# An antibody Fv against the bacterial RQC P-site tRNA stabilizing factor

The surface covered by this antibody lay mostly near the C-terminus of the bacterial RQC P-site tRNA stabilizing factor, where a loop bearing glutamates, a tyrosine and lysines ran into a short helix. All structures and binding changes described here were computed from modelled interfaces, not measured.

Target: MRLDKYLKVSRLIKRRPVANEACDAGRITVNGKVAKASLNVKVGDVIEITFGDKKVKVEVLSIEETYKKEEAKELYKVL

Starting antibody: VH: EVKLVESGGGLVKPGGSLKLSCTASGITLSNHYLSWVRQIPEKRLEWVASISNTGSITYPDSVKGRFTISRDNVRNILYLQMSSLRSEDTALYYCARGRELAYWGQGTLVTVSS VL: DIVMTQAAFSNPVTLGTSASISCRSTKSLLDDEGYTFLYWYLQKPGQSPQLLIYQGSELASGVPDRFSSSGSGTDFTLRISRVEAEDVGVYYCAQRGSTPITFGGGTKLEIK

Co-folded model of the target and the binder:
């Protein structure tokens, strides 16, 4: 699954174009490396997202397409 | 190639117990949403249990308290422990993977009859 | 529980023509984010079910684009353009918007 899609499905970033822009701006790292929106996410990857002055760090638990809002939090854990 | 294979079906008397297994090849069951779905011969499909990748478990009222879903992530096996079996539990039991029920095994037949 | 209703049989179709299969739910499957929790499965003779459509209208991987689904929250239609012999089987709609997950009774597609 592409990083931009994973960010949307997990609701870490609500809109795919916004996720894409965040990748292009260097605000997203995967395993410590700035990541392109096209990066294929794997279980166990560590994603860090910079939201202005705040950072969110998560570990990928599952790479499944889910669209239920309440299930989105099962795709990752906050570190 | 992804393959799900159910086993442990058979003939059992009412009130009896049976443990079904689902093994997987080509995928790791850990961190996946997993379900058991049954099909009454020539009839409808009925969902009977799910376990999420985080371990959250759900059942319909028809089996709650009689069936237990579990997962062994080390052995890569999904289980369904069935107890207090009734004639209406007679069905072909499938394991399925994914929140969309995208991947299905071939099923294992459970017959509950006197 | 959300009840899913289908007719048991479709009208038999001629190969290469279109078919439609209807499904109704007792509650809306549309959520507040615009997602529709409707699913379509095909069970070919002697086989287990296979996913065709998820999330209302999304085509599952490996499913030909002659399959499509449309709907209005409680009324849904699976369309099959250019029906082929391999499309024979029973089509089930299902919902996952509410627990328990529920399936329609299935609609058998027959070829003339």

Residues were numbered sequentially along each chain. Each mutant was built on, and compared with, the running best, initially the starting antibody.

## 1. Heavy-chain 33 and 52

Heavy-chain p.Tyr33Arg + p.Ser52Tyr was predicted to destabilize the complex, and was dropped. Tyr33 had hydrogen-bonded through its backbone to target Glu64, and Ser52 to target Glu74. The mutant could not be placed reliably, so its contacts offered no explanation.

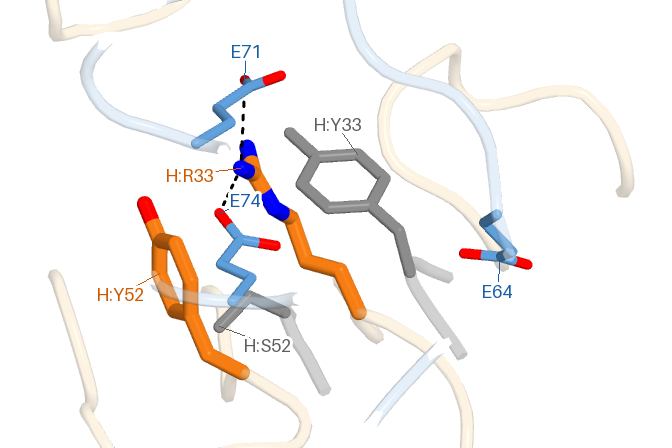
Heavy-chain p.Tyr33Arg + p.Ser52Tyr near target Glu64, Glu71 and Glu74, with old side chains gray, new ones orange and target residues blue. Only one of the repeated predictions is pictured each time, with dashes for its possible hydrogen bonds; the text follows the consensus of the predictions, so the two can differ.

## 2. Heavy-chain 32 and 33

Heavy-chain p.His32Tyr + p.Tyr33Lys, in CDR-H1, was predicted to stabilize the complex and became the running best. Tyr32 packed against target Glu64, which histidine had only grazed. Lys33 kept the backbone bond to Glu64 and added a salt bridge to target Glu71. Both changes plausibly suited this acidic stretch.

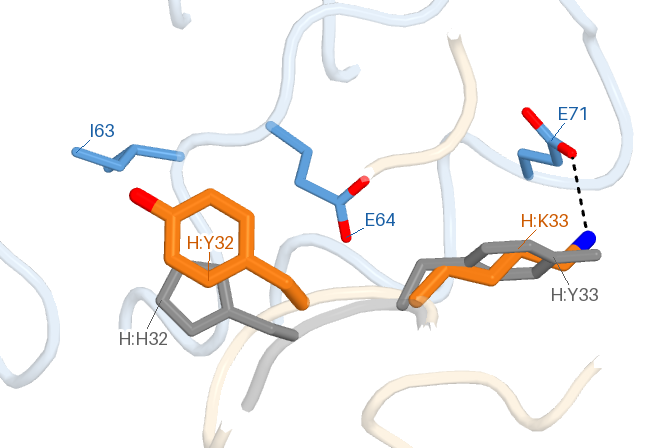
Heavy-chain p.His32Tyr + p.Tyr33Lys beside target Ile63, Glu64 and Glu71.

## 3. Heavy-chain 53 and 54

With heavy-chain p.Asn53His + p.Thr54Lys, in CDR-H2, predicted stability fell sharply, and the pair was discarded. His53 preserved asparagine's bond to the backbone of target Glu74, and Lys54 reached the backbone of target Lys73. However, heavy-chain positions 52 and 54 both lost their hydrogen bonds to Glu74, perhaps leaving its carboxylate poorly satisfied.

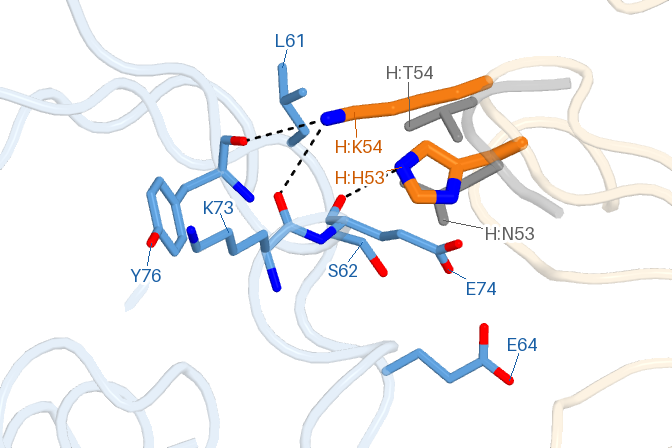
Heavy-chain p.Asn53His + p.Thr54Lys near target Lys73, Glu74 and Tyr76.

## 4. Heavy-chain 32 and light-chain 35

Heavy-chain p.Tyr32Leu + light-chain p.Tyr35Phe left predicted stability essentially unchanged and was not adopted. Leu32 still lay against target Glu64, and Phe35 against target Tyr67. Neither contact appeared to require a tyrosine hydroxyl.

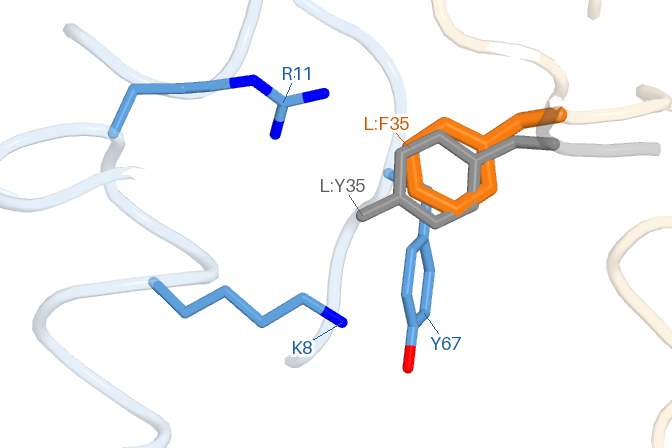
Light-chain p.Tyr35Phe with target Lys8, Arg11 and Tyr67.

## 5. Heavy-chain 32 and 99, light-chain 32 and 54

Heavy-chain p.Tyr32Leu + p.Arg99Gln + light-chain p.Asp32Gly + p.Tyr54Val was predicted to destabilize the complex greatly, and was rejected. Arg99, in CDR-H3, had formed salt bridges with target Glu64, Glu71 and Glu74, and Asp32 with target Lys69. Removing both charges may have been costly, but no dependable binding geometry emerged to show it.

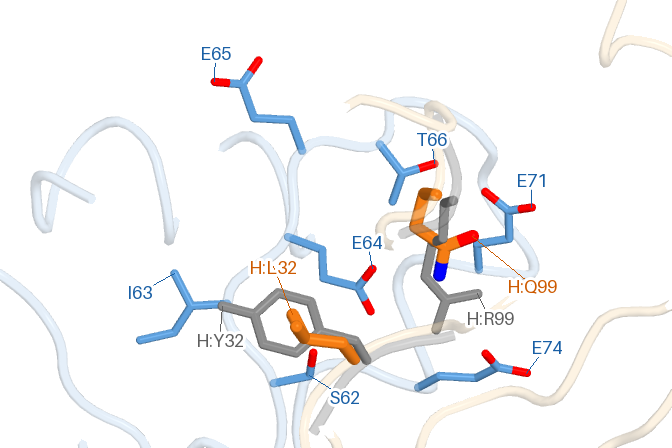
Heavy-chain p.Arg99Gln + p.Tyr32Leu near target Glu64, Thr66, Glu71 and Glu74.

## 6. Heavy-chain 99 and light-chain 96

For heavy-chain p.Arg99Lys + light-chain p.Arg96Gly, the prediction was severe destabilization, so the running best stood. Of arginine's salt bridges, Lys99 retained only that to target Glu71. Gly96, in CDR-L3, gave up both a bridge to Glu71 and a backbone bond to target Lys68. Heavy-chain Lys33 and light-chain Asp32 also lost their bridges, suggesting that the charged network had loosened widely.

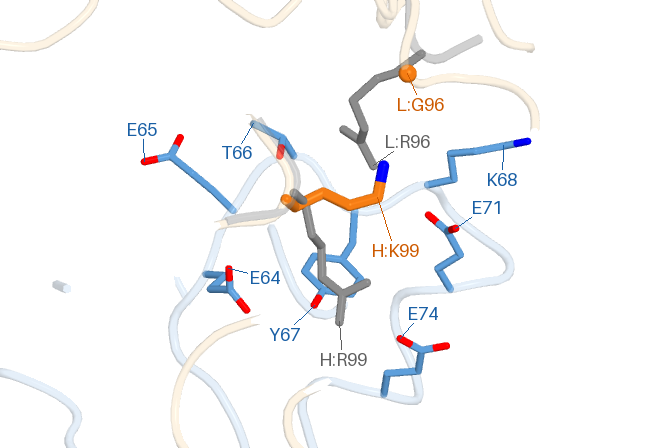
Heavy-chain p.Arg99Lys + light-chain p.Arg96Gly near target Glu64, Lys68, Glu71 and Glu74.

## 7. Heavy-chain 32 and 100

Heavy-chain p.Tyr32Arg + p.Glu100Phe had no appreciable predicted effect and was left behind. Arg32 packed on target Glu64 as tyrosine had, without forming a salt bridge. Phe100 rested against target Glu65 and Tyr67, where glutamate had made little contact, yet the added packing brought no net gain.

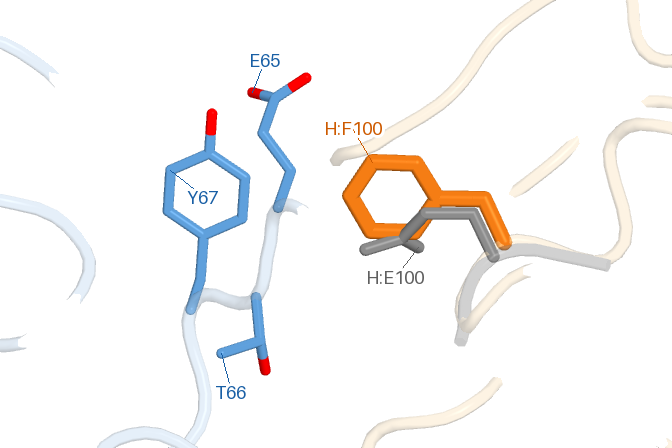
Heavy-chain p.Glu100Phe beside target Glu65, Thr66 and Tyr67.

## 8. Heavy-chain 31 and 99, light-chain 97 and 101

Heavy-chain p.Asn31Thr + p.Arg99Tyr + light-chain p.Gly97Ser + p.Ile101Arg was predicted to stabilize the complex, and all were carried forward. Tyr99 gave up arginine's salt bridges but lay across target Glu64, Glu65, Thr66 and Glu71 and hydrogen-bonded to Glu74. A broad ring with a polar tip could apparently stand in for charge. Ser97 gained a backbone bond to target Lys68, Thr31 kept asparagine's contacts with target Val43 and Ser62, and Arg101 made no lasting contact. Their contributions could not be separated.

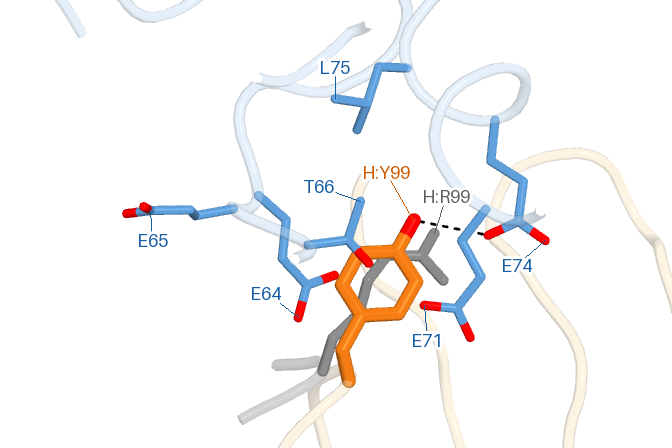
Heavy-chain p.Arg99Tyr among target Glu64, Glu65, Thr66, Glu71 and Glu74.

## 9. Light-chain 33 and 35

Predicted stability declined with light-chain p.Glu33Asp + p.Tyr35Phe, in CDR-L1, and neither was kept. The shorter Asp33 still paired with target Arg11 but no longer packed on target Lys69, which also lost its bridge to light-chain Asp32. Phe35 stayed on target Tyr67 but lacked the bond that tyrosine had by then formed to target Lys8. Since Phe35 had been tolerated in mutant 4, the shortened acid was the likelier cause.

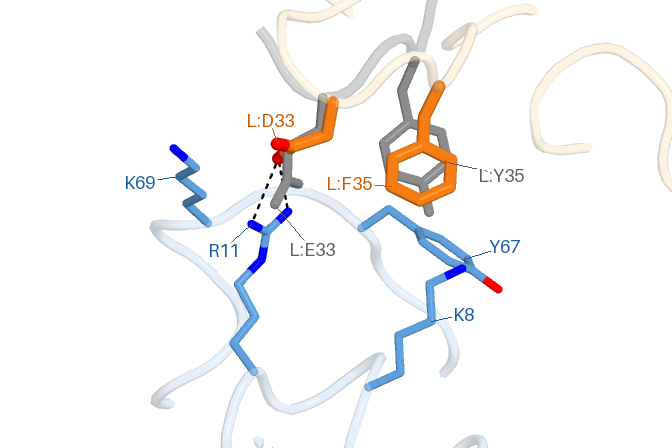
Light-chain p.Glu33Asp + p.Tyr35Phe with target Lys8, Arg11, Tyr67 and Lys69.

## 10. Heavy-chain 31 and 32, light-chain 97 and 98

Heavy-chain p.Thr31Leu + p.Tyr32Lys + light-chain p.Ser97Gly + p.Ser98Thr was predicted to destabilize the complex and was set aside. The mutated positions kept their contacts, and Lys32 even added a bond to the backbone of target Ile63. Heavy-chain Tyr99 lost its backbone bond to target Glu64, but otherwise the contacts explained little.

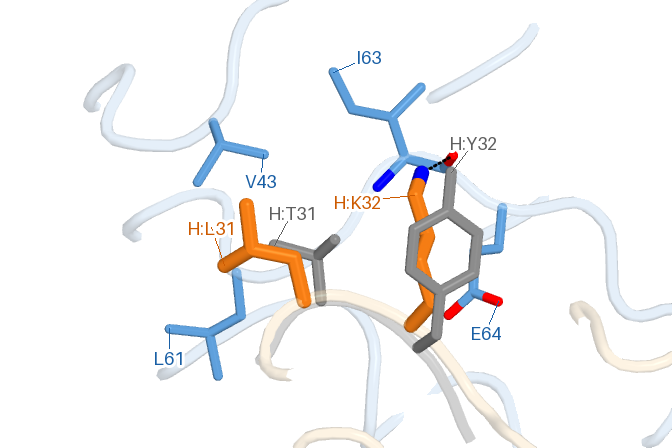
Heavy-chain p.Thr31Leu + p.Tyr32Lys near target Val43, Leu61, Ile63 and Glu64.

## 11. Light-chain 31 and 32

Light-chain p.Asp31Phe + p.Asp32Tyr brought a large predicted destabilization and went no further. Phe31 found no stable partner, while Tyr32 traded the salt bridge to target Lys69 for glancing contacts with target Arg11 and Tyr67. Neighboring light-chain packing on target Tyr67, Lys68 and Lys69 also diminished. Neutral rings seemed poor substitutes for acids beside this basic patch.

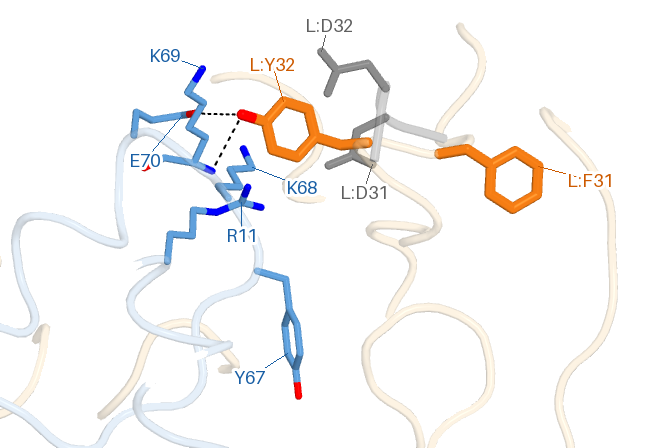
Light-chain p.Asp31Phe + p.Asp32Tyr near target Arg11, Tyr67 and Lys69, with the old binder laid onto the new pose.

## 12. Heavy-chain 53, 99 and 100, light-chain 37

Heavy-chain p.Asn53Leu + p.Tyr99Ser + p.Glu100Asp + light-chain p.Phe37Glu lowered predicted stability and was not retained. Ser99 hydrogen-bonded to target Glu64 and Thr66 but no longer reached Glu71 or Glu74. Leu53 lost the bond to the Glu74 backbone, and Asp100 sat near the like-charged Glu64. Glu37 abandoned phenylalanine's packing on target Tyr67 and Lys68, and other light-chain residues also left Tyr67. The new polar contacts presumably could not repay these losses.

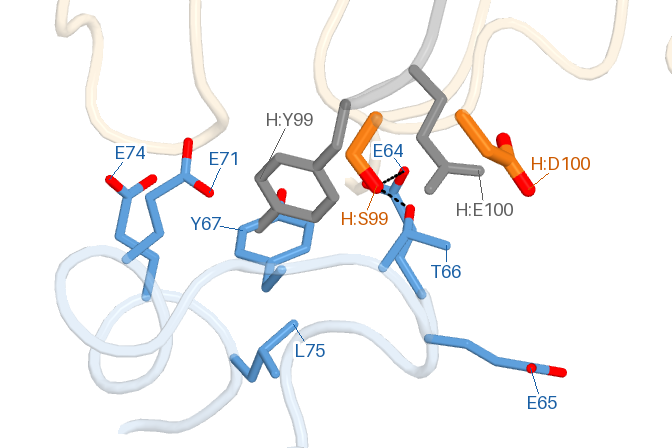
Heavy-chain p.Tyr99Ser + p.Glu100Asp near target Glu64, Thr66, Tyr67 and Glu71.

## 13. Light-chain 31 and 37

Light-chain p.Asp31Leu + p.Phe37Trp was predicted to destabilize the complex strongly, leaving the running best in place. Trp37 packed on target Tyr67 and Lys68 as phenylalanine had, Leu31 made no persistent contact, and light-chain Glu33 slipped off target Lys69. These modest changes hardly explained the result. As in mutant 11, Asp31 had been removed, hinting that its charge or influence on loop shape mattered.

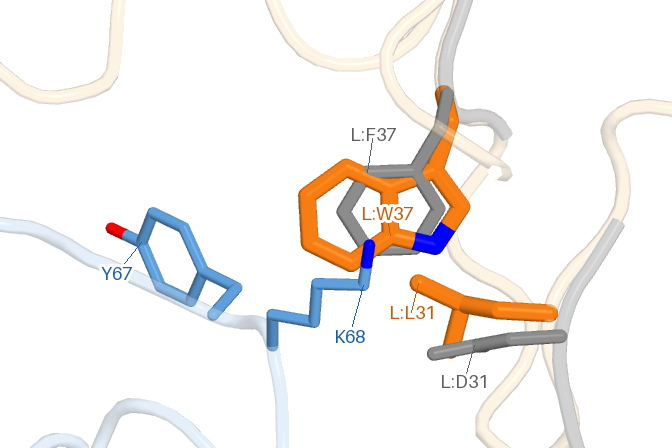
Light-chain p.Asp31Leu + p.Phe37Trp beside target Tyr67 and Lys68.

## 14. Heavy-chain 31 and 99, light-chain 33 and 98

Heavy-chain p.Thr31Tyr + p.Tyr99Ser + light-chain p.Glu33Trp + p.Ser98Glu was abandoned after a steep fall in predicted stability. Tyr31 preserved threonine's contacts, but Ser99 held only target Glu64. Trp33 replaced the salt bridge to target Arg11 with packing on Arg11, Ile13 and Lys14, although light-chain Asp31 took over the bridge. Glu98 found no partner, and light-chain Ser97 lost its bond to target Lys68. Shrinking position 99 again probably contributed.

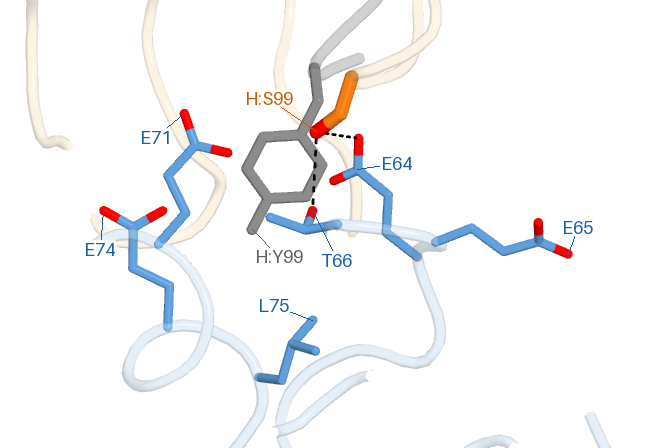
Heavy-chain p.Tyr99Ser near target Glu64, Thr66, Glu71 and Glu74.

## 15. Heavy-chain 53 and light-chain 98

Heavy-chain p.Asn53Val + light-chain p.Ser98Arg raised predicted stability and became the running best. Val53 exchanged asparagine's bond to the target Glu74 backbone for packing on target Leu61 and Ser62, while heavy-chain Thr54 gained a backbone bond to Glu74. Arg98, like serine, only brushed target Lys68. The compact nonpolar valine offered a plausible, though unisolated, explanation.

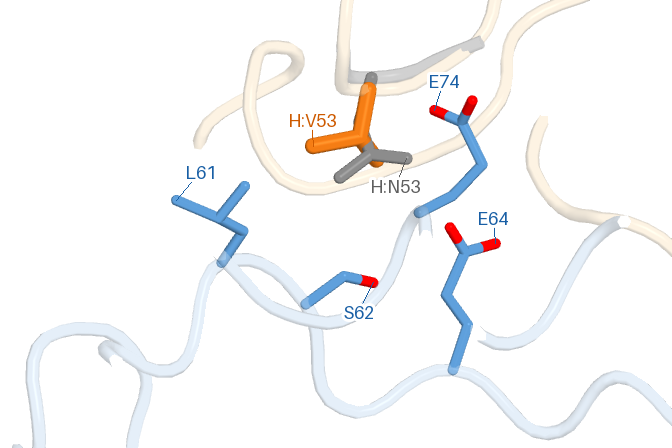
Heavy-chain p.Asn53Val with target Leu61, Ser62, Glu64 and Glu74.

## 16. Heavy-chain 54 and light-chain 35

Heavy-chain p.Thr54Lys + light-chain p.Tyr35Asn was predicted to stabilize the complex, and both were kept. Lys54 gave up threonine's side-chain bond to target Glu74 but packed on target Leu61 and Glu74 and bonded to the backbone of target Lys73 and Tyr76. Asn35 maintained the packing on target Tyr67. Unlike in mutant 3, the lysine sat beside valine and heavy-chain Ser52 kept its bond to Glu74, suggesting that its value depended on its neighbors.

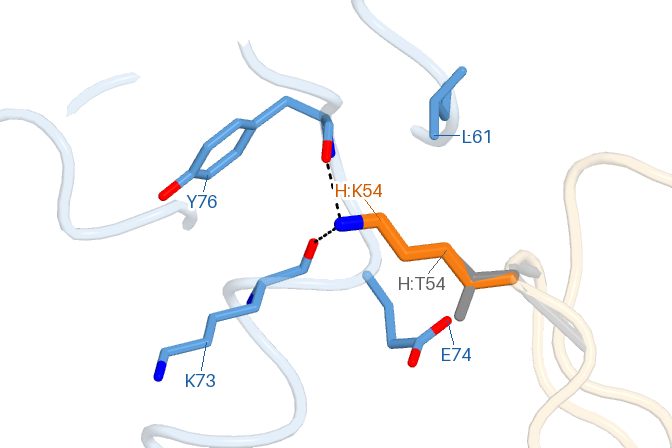
Heavy-chain p.Thr54Lys with target Leu61, Lys73, Glu74 and Tyr76.

## 17. Heavy-chain 53 and 54

The prediction for heavy-chain p.Val53Met + p.Lys54Met was destabilization, and the pair was rejected. Met53 packed on target Ser62, Glu74 and Leu75 but lost the backbone bond valine had acquired to Glu74. Met54, lacking an amino group, kept only its packing on target Leu61, and heavy-chain Ser52 released Glu74. New contacts to Glu74 from heavy-chain Lys33 and Tyr99 apparently did not compensate.

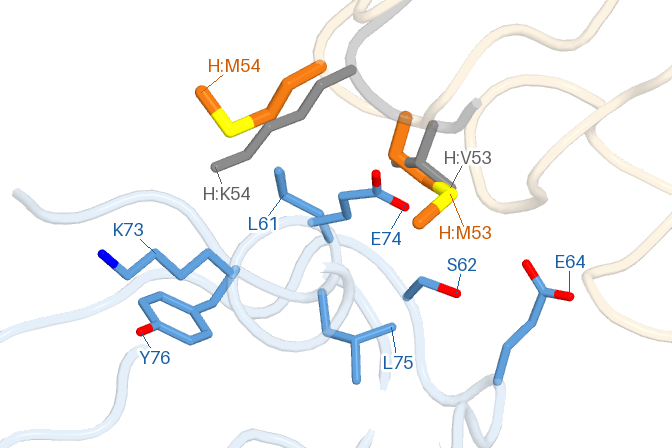
Heavy-chain p.Val53Met + p.Lys54Met near target Leu61, Lys73, Glu74 and Tyr76.

## What the predictions favored

Mutant 16 was the overall best, with a confidently modelled interface and a complex predicted to be far more stable than the starting one. It combined the mutations of mutants 2, 8, 15 and 16.

Final antibody: VH: EVKLVESGGGLVKPGGSLKLSCTASGITLSTYKLSWVRQIPEKRLEWVASISVKGSITYPDSVKGRFTISRDNVRNILYLQMSSLRSEDTALYYCARGYELAYWGQGTLVTVSS VL: DIVMTQAAFSNPVTLGTSASISCRSTKSLLDDEGNTFLYWYLQKPGQSPQLLIYQGSELASGVPDRFSSSGSGTDFTLRISRVEAEDVGVYYCAQRSRTPRTFGGGTKLEIK

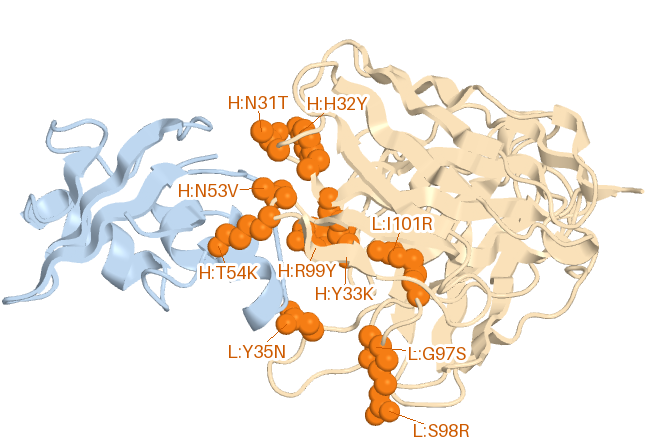
The final complex, with the target pale blue, the binder pale orange and side chains that differ from the start as orange spheres.

Along the target's acidic stretch, the predictions favored a large residue at heavy-chain 99, best seen with tyrosine lying across target Glu64, Thr66 and Glu71. Heavy-chain 31 and 33 supplied backbone bonds to target Ser62 and Glu64, and heavy-chain 32 tolerated varied side chains. Around target Glu74, the preferred arrangement was heavy-chain Ser52 as a small hydrogen-bond donor, a compact Val53, and Lys54 reaching the target backbone.

On the light chain, the predictions favored Phe37 against target Tyr67 and Lys68, Arg96 paired with target Glu71, and acids at positions 31 to 33, with Glu33 bridging to target Arg11. The changes to avoid, although seen only in combinations, were replacing those acids with hydrophobic or aromatic residues, shrinking heavy-chain 99 or light-chain 96, and breaking the bond between heavy-chain Ser52 and target Glu74.